Designing a nanobody against a bacterial four helix bundle protein

The target is a four helix bundle protein from bacteria: MAKFSSFEEIISWQKSRELNKDIYNITNKNSSFSKDFGLRDQIRRSSISISSNIAEGFERETTKEFIRFLYIAKASSGEFRSQLYLAFDLDYMTKDEFSKLNLKVNEVSKLISGLIIYLNSTL

The starting nanobody, numbered sequentially along its chain, is: QVQLQESGGGLVQPGGSLRLSCAASGTGGILDIMGWYRQAPGKERELVASILRTGNTNYAESVEGRFTISRDNVKNTLYLQMNSLKPEDTAMYYCRDFVYNSWGQGTQVTVSS

Structure prediction before any mutation:
């Protein structure tokens, strides 16, 4: 069975880690964003949940549990992307910042989906 | 988004060898999990072998020990080395990218007794 040796090898985890760093930087950089404790904390939480659920799912004993956590990670990526639109509508980020983050989270979602499809094919 | 083209199929005697290639092009994104499937006449497609970007592999029981999947991440090319071929390996062989759910058009492998 093809297995990752660690969750650090999983590309969706690697890309979600980059996303975490990016959103922390943006939420610290814009003064209005950093003072909106509600949205700031929610978008940081949804971002962290992506990478955290990938890592936790990997450490579970069964492939079915891994898939379950990958679905949770994918759902968190949707939550993050929805909050990204709100942050953009409130002028908390530039168009360029929004576009780059939107592309990154869409890529993460696709990578998670590909991994789910693959894992299902091994059952 | 991603276009896959297989090559290397053909007619071979039992016990022979073939090496399949799958070239990926038109990539705007990351290729991660890829695999080889096969479909014999009247049967459904089955996963033969899969490989992660890191090089970790998985094989169907029917081909383990005889087939070797590999990849070149620089050339974006997937390979399948098929040794000790049997008549039951006769099938159309397809390359798949799981991230974009892309398929090649297939390359025929025929093992004649």
């Amino acid at each position: 069975m093809a297995k990752f040796s660690s969750f650090e090898e999983i590309i969706s985890w690697q890309k979600s880690r980059e996303l975490n760093k990016d959103i922390y930087n943006i939420t610290n950089k814009n003064s209005s964003f950093s003072k909106d404790f509600g949205l700031r904390d929610q978008i940081r939480r949804s971002s962290i949940s992506i990478s955290s659920n990938i890592a936790e799912g990997f450490e579970r004993e069964t492939t079915k549990e891994f898939i379950r956590f990958l679905y949770i990670a994918k759902a968190s990526s949707g939550e993050f992307r929805s909050q990204l639109y709100l942050a953009f509508d409130l002028d908390y980020m530039t168009k360029d910042e929004f576009s780059k983050l939107n592309l990154k989270v869409n890529e993460v979602s696709k990578l998670i989906s590909g991994l789910i499809i693959y894992l299902n094919s091994t059952l | 988004q991603v276009q896959l083209q297989e090559s290397g199929g053909g007619l071979v005697q039992p016990g022979g060898s073939l090496r399949l290639s799958c070239a990926a092009s038109g990539t705007g994104g990351i290729l991660d999990i890829m695999g080889w499937y096969r479909q014999a006449p009247g049967k459904e497609r089955e996963l033969v072998a899969s490989i992660l970007r890191t090089g970790n592999t998985n094989y169907a029981e029917s081909v383990e020990g005889r087939f070797t999947i590999s990849r070149d991440n620089v050339k974006n090319t997937l390979y399948l080395q098929m040794n000790s071929l049997k008549p039951e390996d006769t099938a159309m062989y397809y390359c798949r990218d799981f991230v974009y759910n892309s398929w090649g058009q297939g390359t025929q492998v025929t093992v004649s007794s």

All structures and binding changes here are computed predictions, not measurements.

1. I33E and L52W together are expected to hurt badly, so the starting design stays the running best. Binder Ile33 lies against target Leu115 and Tyr118, and binder Leu52 against target Phe4. The variant has no reliable pose. Burying a charge or crowding in a tryptophan could each be responsible.

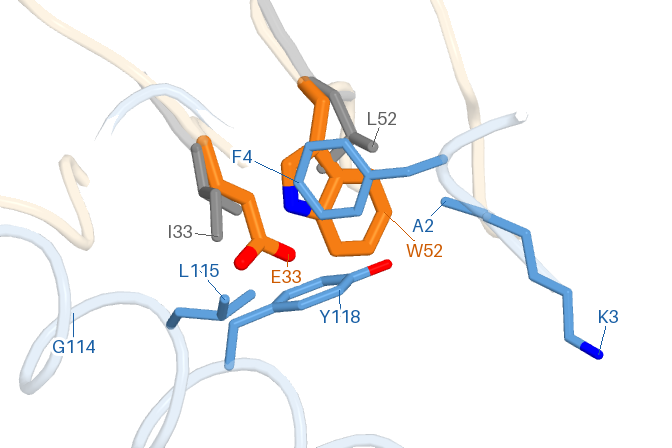
I33E and L52W, overlaid on the earlier pose, with old side chains in gray, new ones in orange and target residues, including Phe4, Leu115 and Tyr118, in blue. Each close-up shows one of several predicted models, with close polar atoms joined by dashes; the description keeps to bonds found in a majority of the models.

2. With D32E, I33D and T57W, computed binding drops steeply. In the running best, Asp32 in CDR1 meets target Ile11, while Thr57 in CDR2 only grazes target Met1 and Ala2. The variant cannot be placed with confidence. An acid again replaces the binder's hydrophobic Ile33, a plausible cause, though the changes cannot be separated.

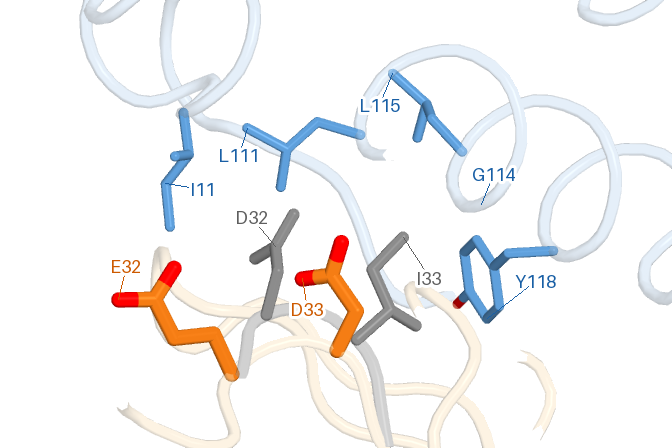
I33D and D32E, overlaid on the earlier pose near target Ile11, Leu115 and Tyr118.

3. G29K, N58M and R96L send computed binding down. Binder Asn58 hydrogen-bonds to the backbone of target Met1 and touches Ala2; methionine gives up that bond and rests against target Met1 and Thr122. Binder positions 29 and 96 lose their faint contacts with target Glu107 and Ile117, respectively. Any of these differences could contribute.

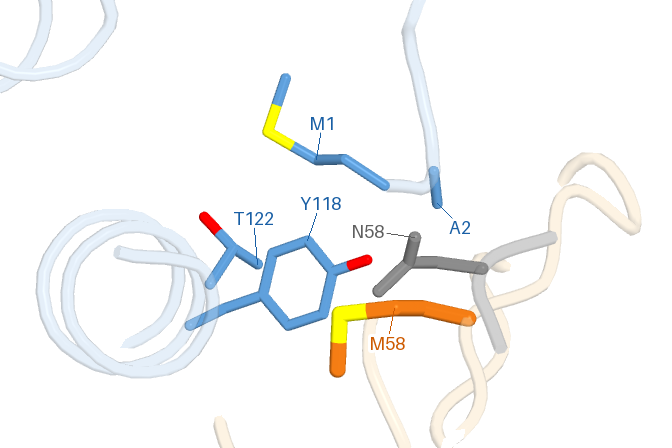
N58M beside target Met1, Ala2, Tyr118 and Thr122.

4. Combining D32V, L52V and T54K is expected to hurt a great deal. No dependable pose emerges to compare with the old contacts of binder Asp32 with target Ile11 and binder Leu52 with target Phe4. Valine may be too short at 52, but that is a guess. Binder Thr54 only brushes target Glu9, and offering that acid a lysine does not rescue the set.

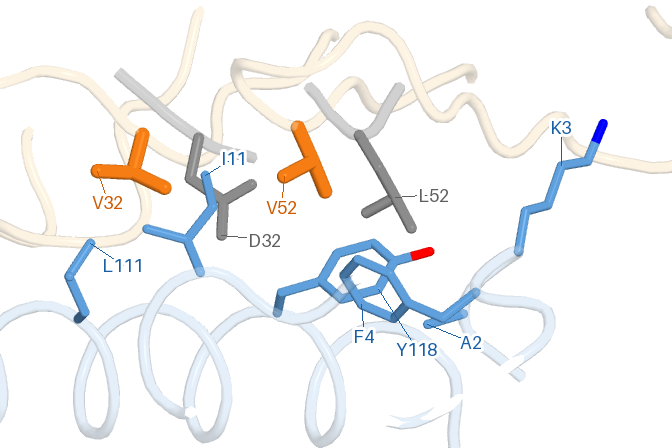
L52V and D32V near target Phe4, Ile11 and Tyr118.

5. Computed binding goes down with G29E, S50Q and N58D, and the pose becomes uncertain. Binder Ser50 sits against target Tyr118 and hydrogen-bonds to it, so the longer glutamine may not fit. Glutamate at 29 could also be repelled by target Glu107, and aspartate at 58 lacks asparagine's side-chain hydrogen-bond donor.

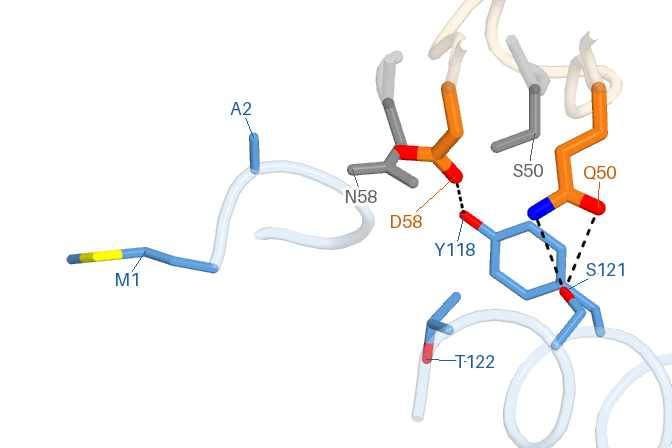
N58D and S50Q near target Met1, Tyr118 and Thr122.

6. N58K alone leaves computed binding about where it was, and the running best stands. The lysine loses the hydrogen bond to target Met1 and only skims Met1, Tyr118 and Thr122. That bond therefore looks dispensable, which makes it a weak explanation for the drop in trial 3.

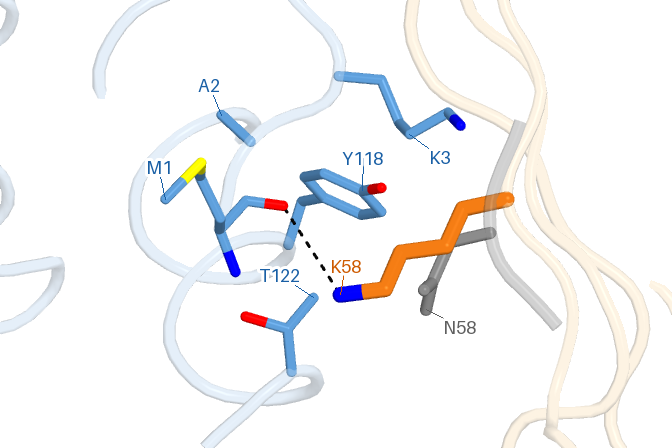
N58K beside target Met1, Tyr118 and Thr122.

7. L52I makes no real difference to computed binding and is not kept. Isoleucine leans on target Phe4 just as leucine does. The side chains match in size and hydrophobic character, and this CDR2 position seems indifferent to where they branch.

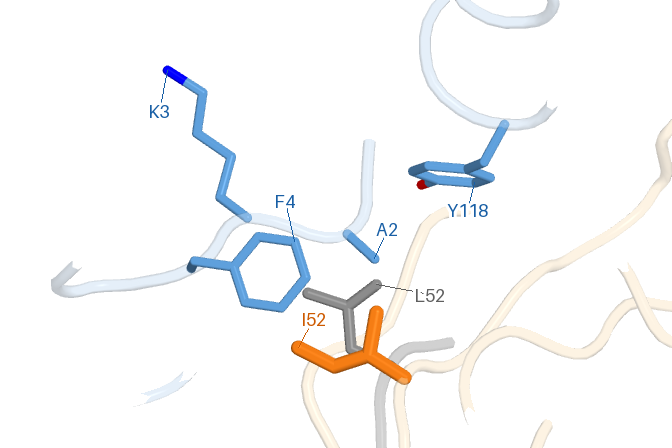
L52I next to target Phe4 and Tyr118.

8. On its own, D32T is expected to hurt. Threonine still meets target Ile11, but the surroundings shift: binder Ser50 loses its hydrogen bond to target Tyr118, binder Phe98 leaves target Gly114, and binder Leu52 picks up Tyr118. Aspartate may matter by holding CDR1 in a shape that seats the other loops.

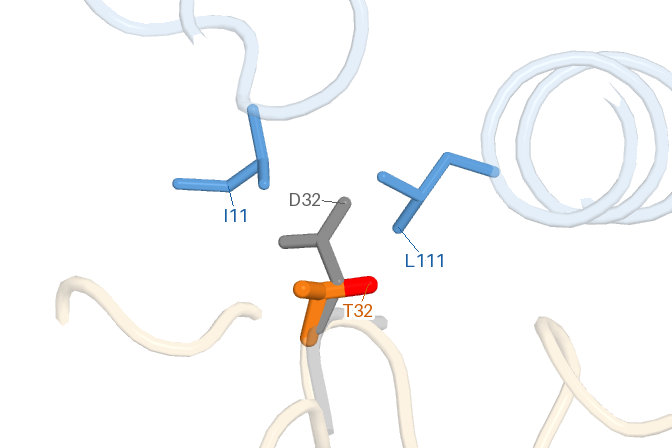
D32T beside target Ile11 and Leu111.

9. R53Y, T54S and N101D raise computed binding, and all three enter the running best. Tyr53 in CDR2 covers target Ile11 as arginine did, and an uncharged ring plausibly suits that hydrophobic partner better. Binder Ser54 still only grazes target Glu9, and Asp101 in CDR3 has no lasting contact. The contacts hardly differ, so they cannot show which change deserves credit.

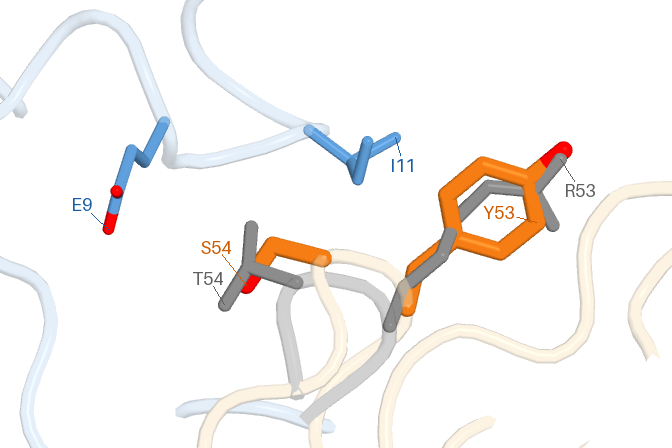
R53Y and T54S near target Glu9 and Ile11.

10. The pair I30S and N56I lowers computed binding. In the running best, binder Asn56 hydrogen-bonds to target Glu9 and the backbone of target Lys3; isoleucine can do neither and simply rests on Ala2 and Lys3. Serine at 30 keeps a light touch on target Glu107 but lets go of Ile11, Lys15 and Leu111. Binder Leu52 gains target Tyr118, evidently too little to compensate.

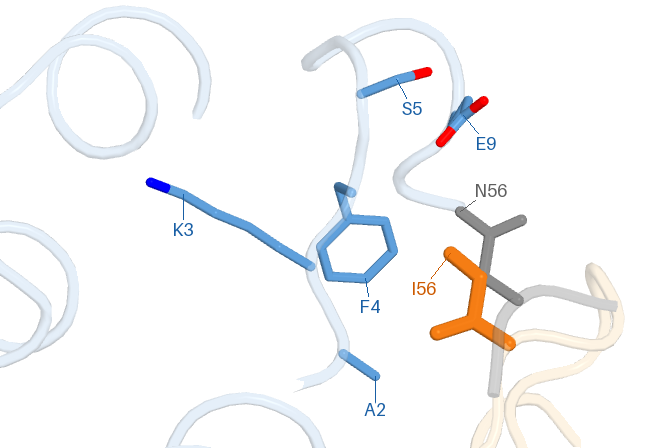
N56I among target Ala2, Lys3 and Glu9.

11. I30P, S54T and V99W are expected to hurt severely, and no trustworthy pose remains. Val99 in CDR3 sits against target Lys110, where tryptophan may be too large, and proline could distort CDR1 near target Ile11. S54T merely restores the starting residue, making it the least likely culprit.

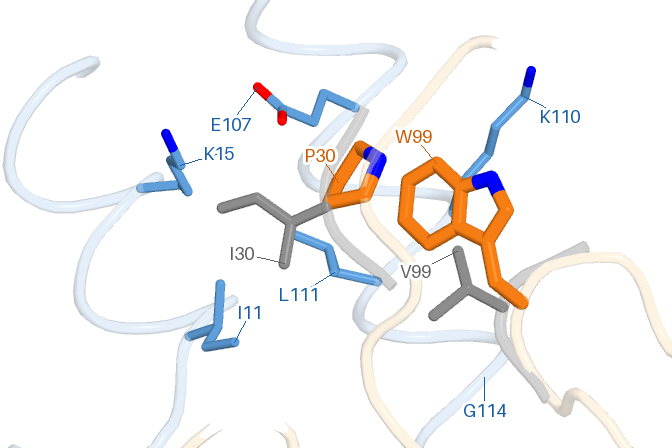
V99W and I30P near target Ile11, Lys110 and Leu111.

12. With I33L, L52F and F98L, computed binding falls sharply. The running best has binder Ile33 on target Leu115 and Tyr118, binder Leu52 on target Ala2 and Phe4, and binder Phe98 across target Gly114, Ile117 and Tyr118. The variant's placement is uncertain. Every replacement is hydrophobic, so shape appears to matter as well as greasiness.

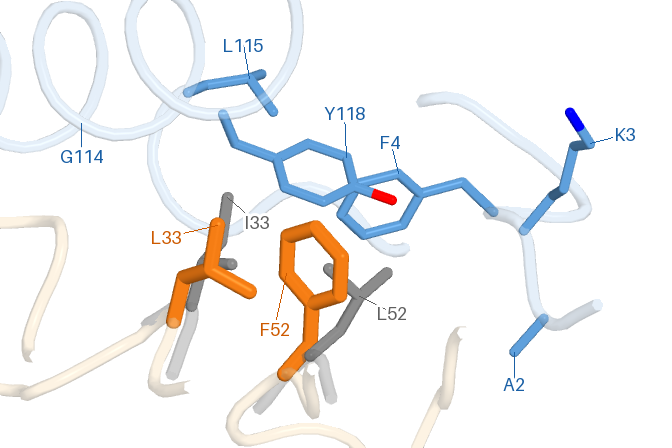
L52F and I33L near target Phe4, Leu115 and Tyr118.

13. L52F by itself is expected to help, and it joins the running best. The ring keeps leucine's contacts with target Ala2 and Phe4 and extends to Leu115 and Tyr118, bridging the target's N-terminal loop and a helix. That seems to outweigh the loss of binder Asn56's hydrogen bond to target Glu9. It also points to I33L, F98L or their combination with this change as the trouble in trial 12.

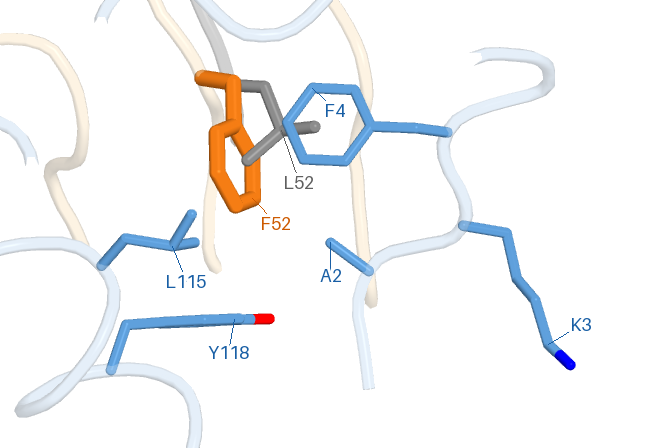
L52F among target Ala2, Phe4, Leu115 and Tyr118.

14. F52M brings computed binding down, so phenylalanine stays. Methionine still reaches target Phe4 and Tyr118 but misses Ala2 and Leu115. A slender, flexible chain probably fills this hydrophobic space less completely than a flat, rigid ring.

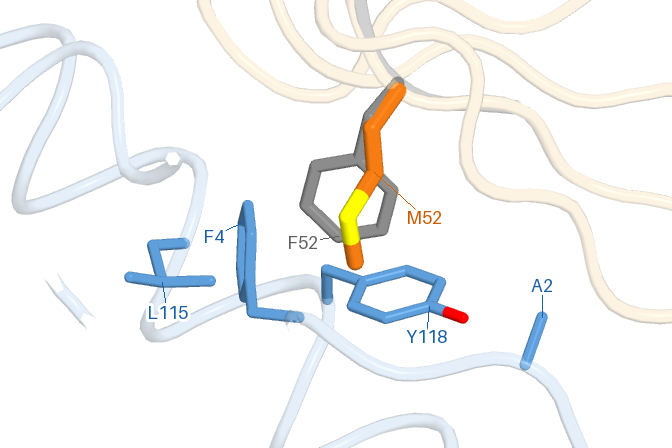
F52M among target Ala2, Phe4, Leu115 and Tyr118.

15. D32N, F52I and R96L produce a large fall in computed binding and leave the pose in doubt. Isoleucine at 52 earlier only matched leucine, so it probably forfeits the ring's reach to target Leu115 and Tyr118. The binder also loses Asp32's charge beside target Ile11 and replaces Arg96, which skims target Ile117 and Ser121. How the damage divides is unknown.

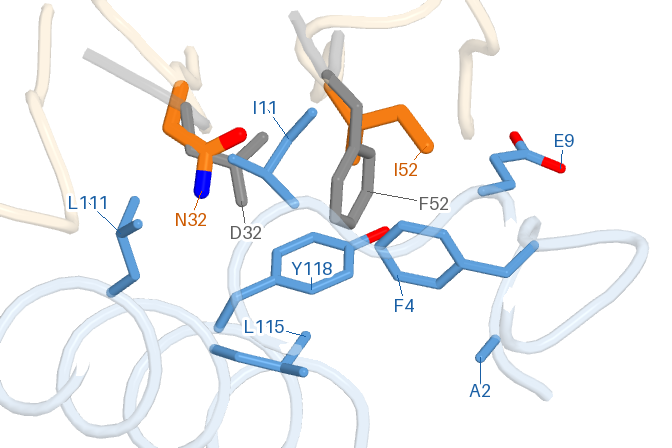
F52I and D32N near target Phe4, Ile11, Leu115 and Tyr118.

16. Computed binding goes up with N58R and R96Y, and both are carried forward. Binder position 58 trades target Met1 for Thr122, which arginine's long chain can reach, while Tyr96 only brushes target Ile117. Elsewhere, binder Val99 gains target Leu111 and binder Ser50 loses its hydrogen bond to target Tyr118. The nanobody may settle better along the helix, but neither change is tested alone.

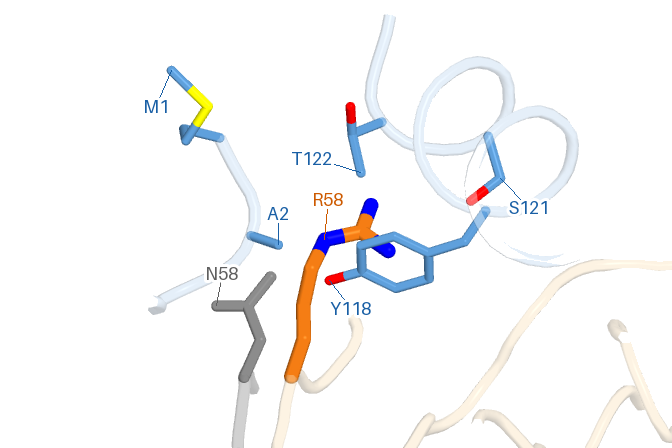
N58R near target Met1, Tyr118 and Thr122.

17. F52Y with R58L is expected to hurt greatly, and the running best holds. Tyrosine touches the same target Phe4, Leu115 and Tyr118 as phenylalanine, while leucine at 58 leaves target Thr122 for Met1 and Tyr118. Burying a hydroxyl among hydrophobic side chains could be costly, as could removing the arginine. The contacts alone do not explain so large a drop.

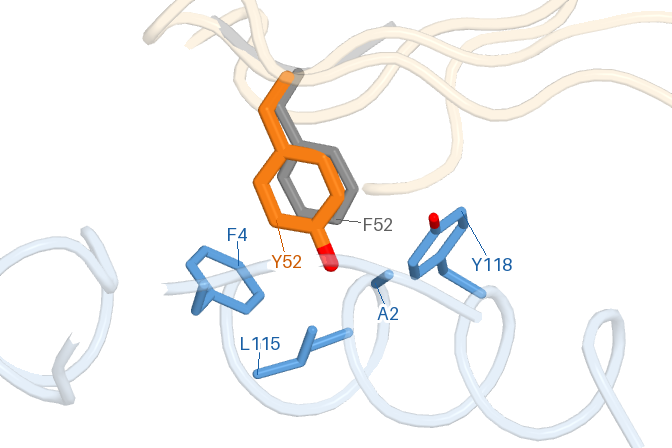
F52Y among target Ala2, Phe4, Leu115 and Tyr118.

The overall best is the design from trial 16, carrying L52F, R53Y, T54S, N58R, R96Y and N101D: QVQLQESGGGLVQPGGSLRLSCAASGTGGILDIMGWYRQAPGKERELVASIFYSGNTRYAESVEGRFTISRDNVKNTLYLQMNSLKPEDTAMYYCYDFVYDSWGQGTQVTVSS

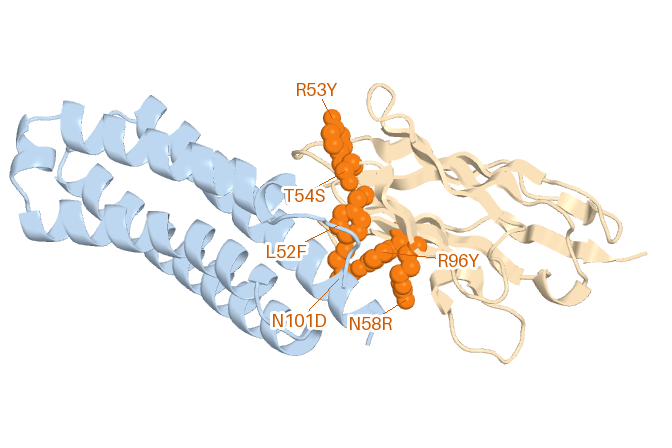
The whole final complex, with the target in pale blue, the binder in pale orange and side chains that differ from the start as orange spheres.

This design has a confidently modelled interface and computed binding far above the start. The predictions favor a binder that covers the target's largely hydrophobic patch around Phe4, Leu115 and Tyr118. Phenylalanine at binder position 52 has the clearest support, outperforming leucine and methionine in single changes. Beside it, the favored design keeps Ile33 on target Leu115 and Tyr118, a small Ser50 against Tyr118, and aromatic Phe98 over Gly114, Ile117 and Tyr118. A compact Val99 covers target Lys110 and Leu111.

Around that core, the predictions favor binder Ile30, Asp32 and Tyr53 on target Ile11, with aspartate preferred to threonine at 32. Polar residues line the rim: binder Asn56 against target Lys3, Arg58 against Thr122, and Asp101, which ends up touching Ile117. The support for Tyr53, Arg58, Tyr96 and Asp101 comes only from grouped changes.

The predictions argue against a slimmer side chain at binder position 52 and against replacing Asp32. More tentatively, since each came with other changes, they disfavor acids at 33, tryptophan at 52 or 99, tyrosine at 52, proline at 30 and leucine at 96 or 98. Hydrogen bonds to the target can be lost while computed binding rises, so a well-fitted hydrophobic core appears to count for more.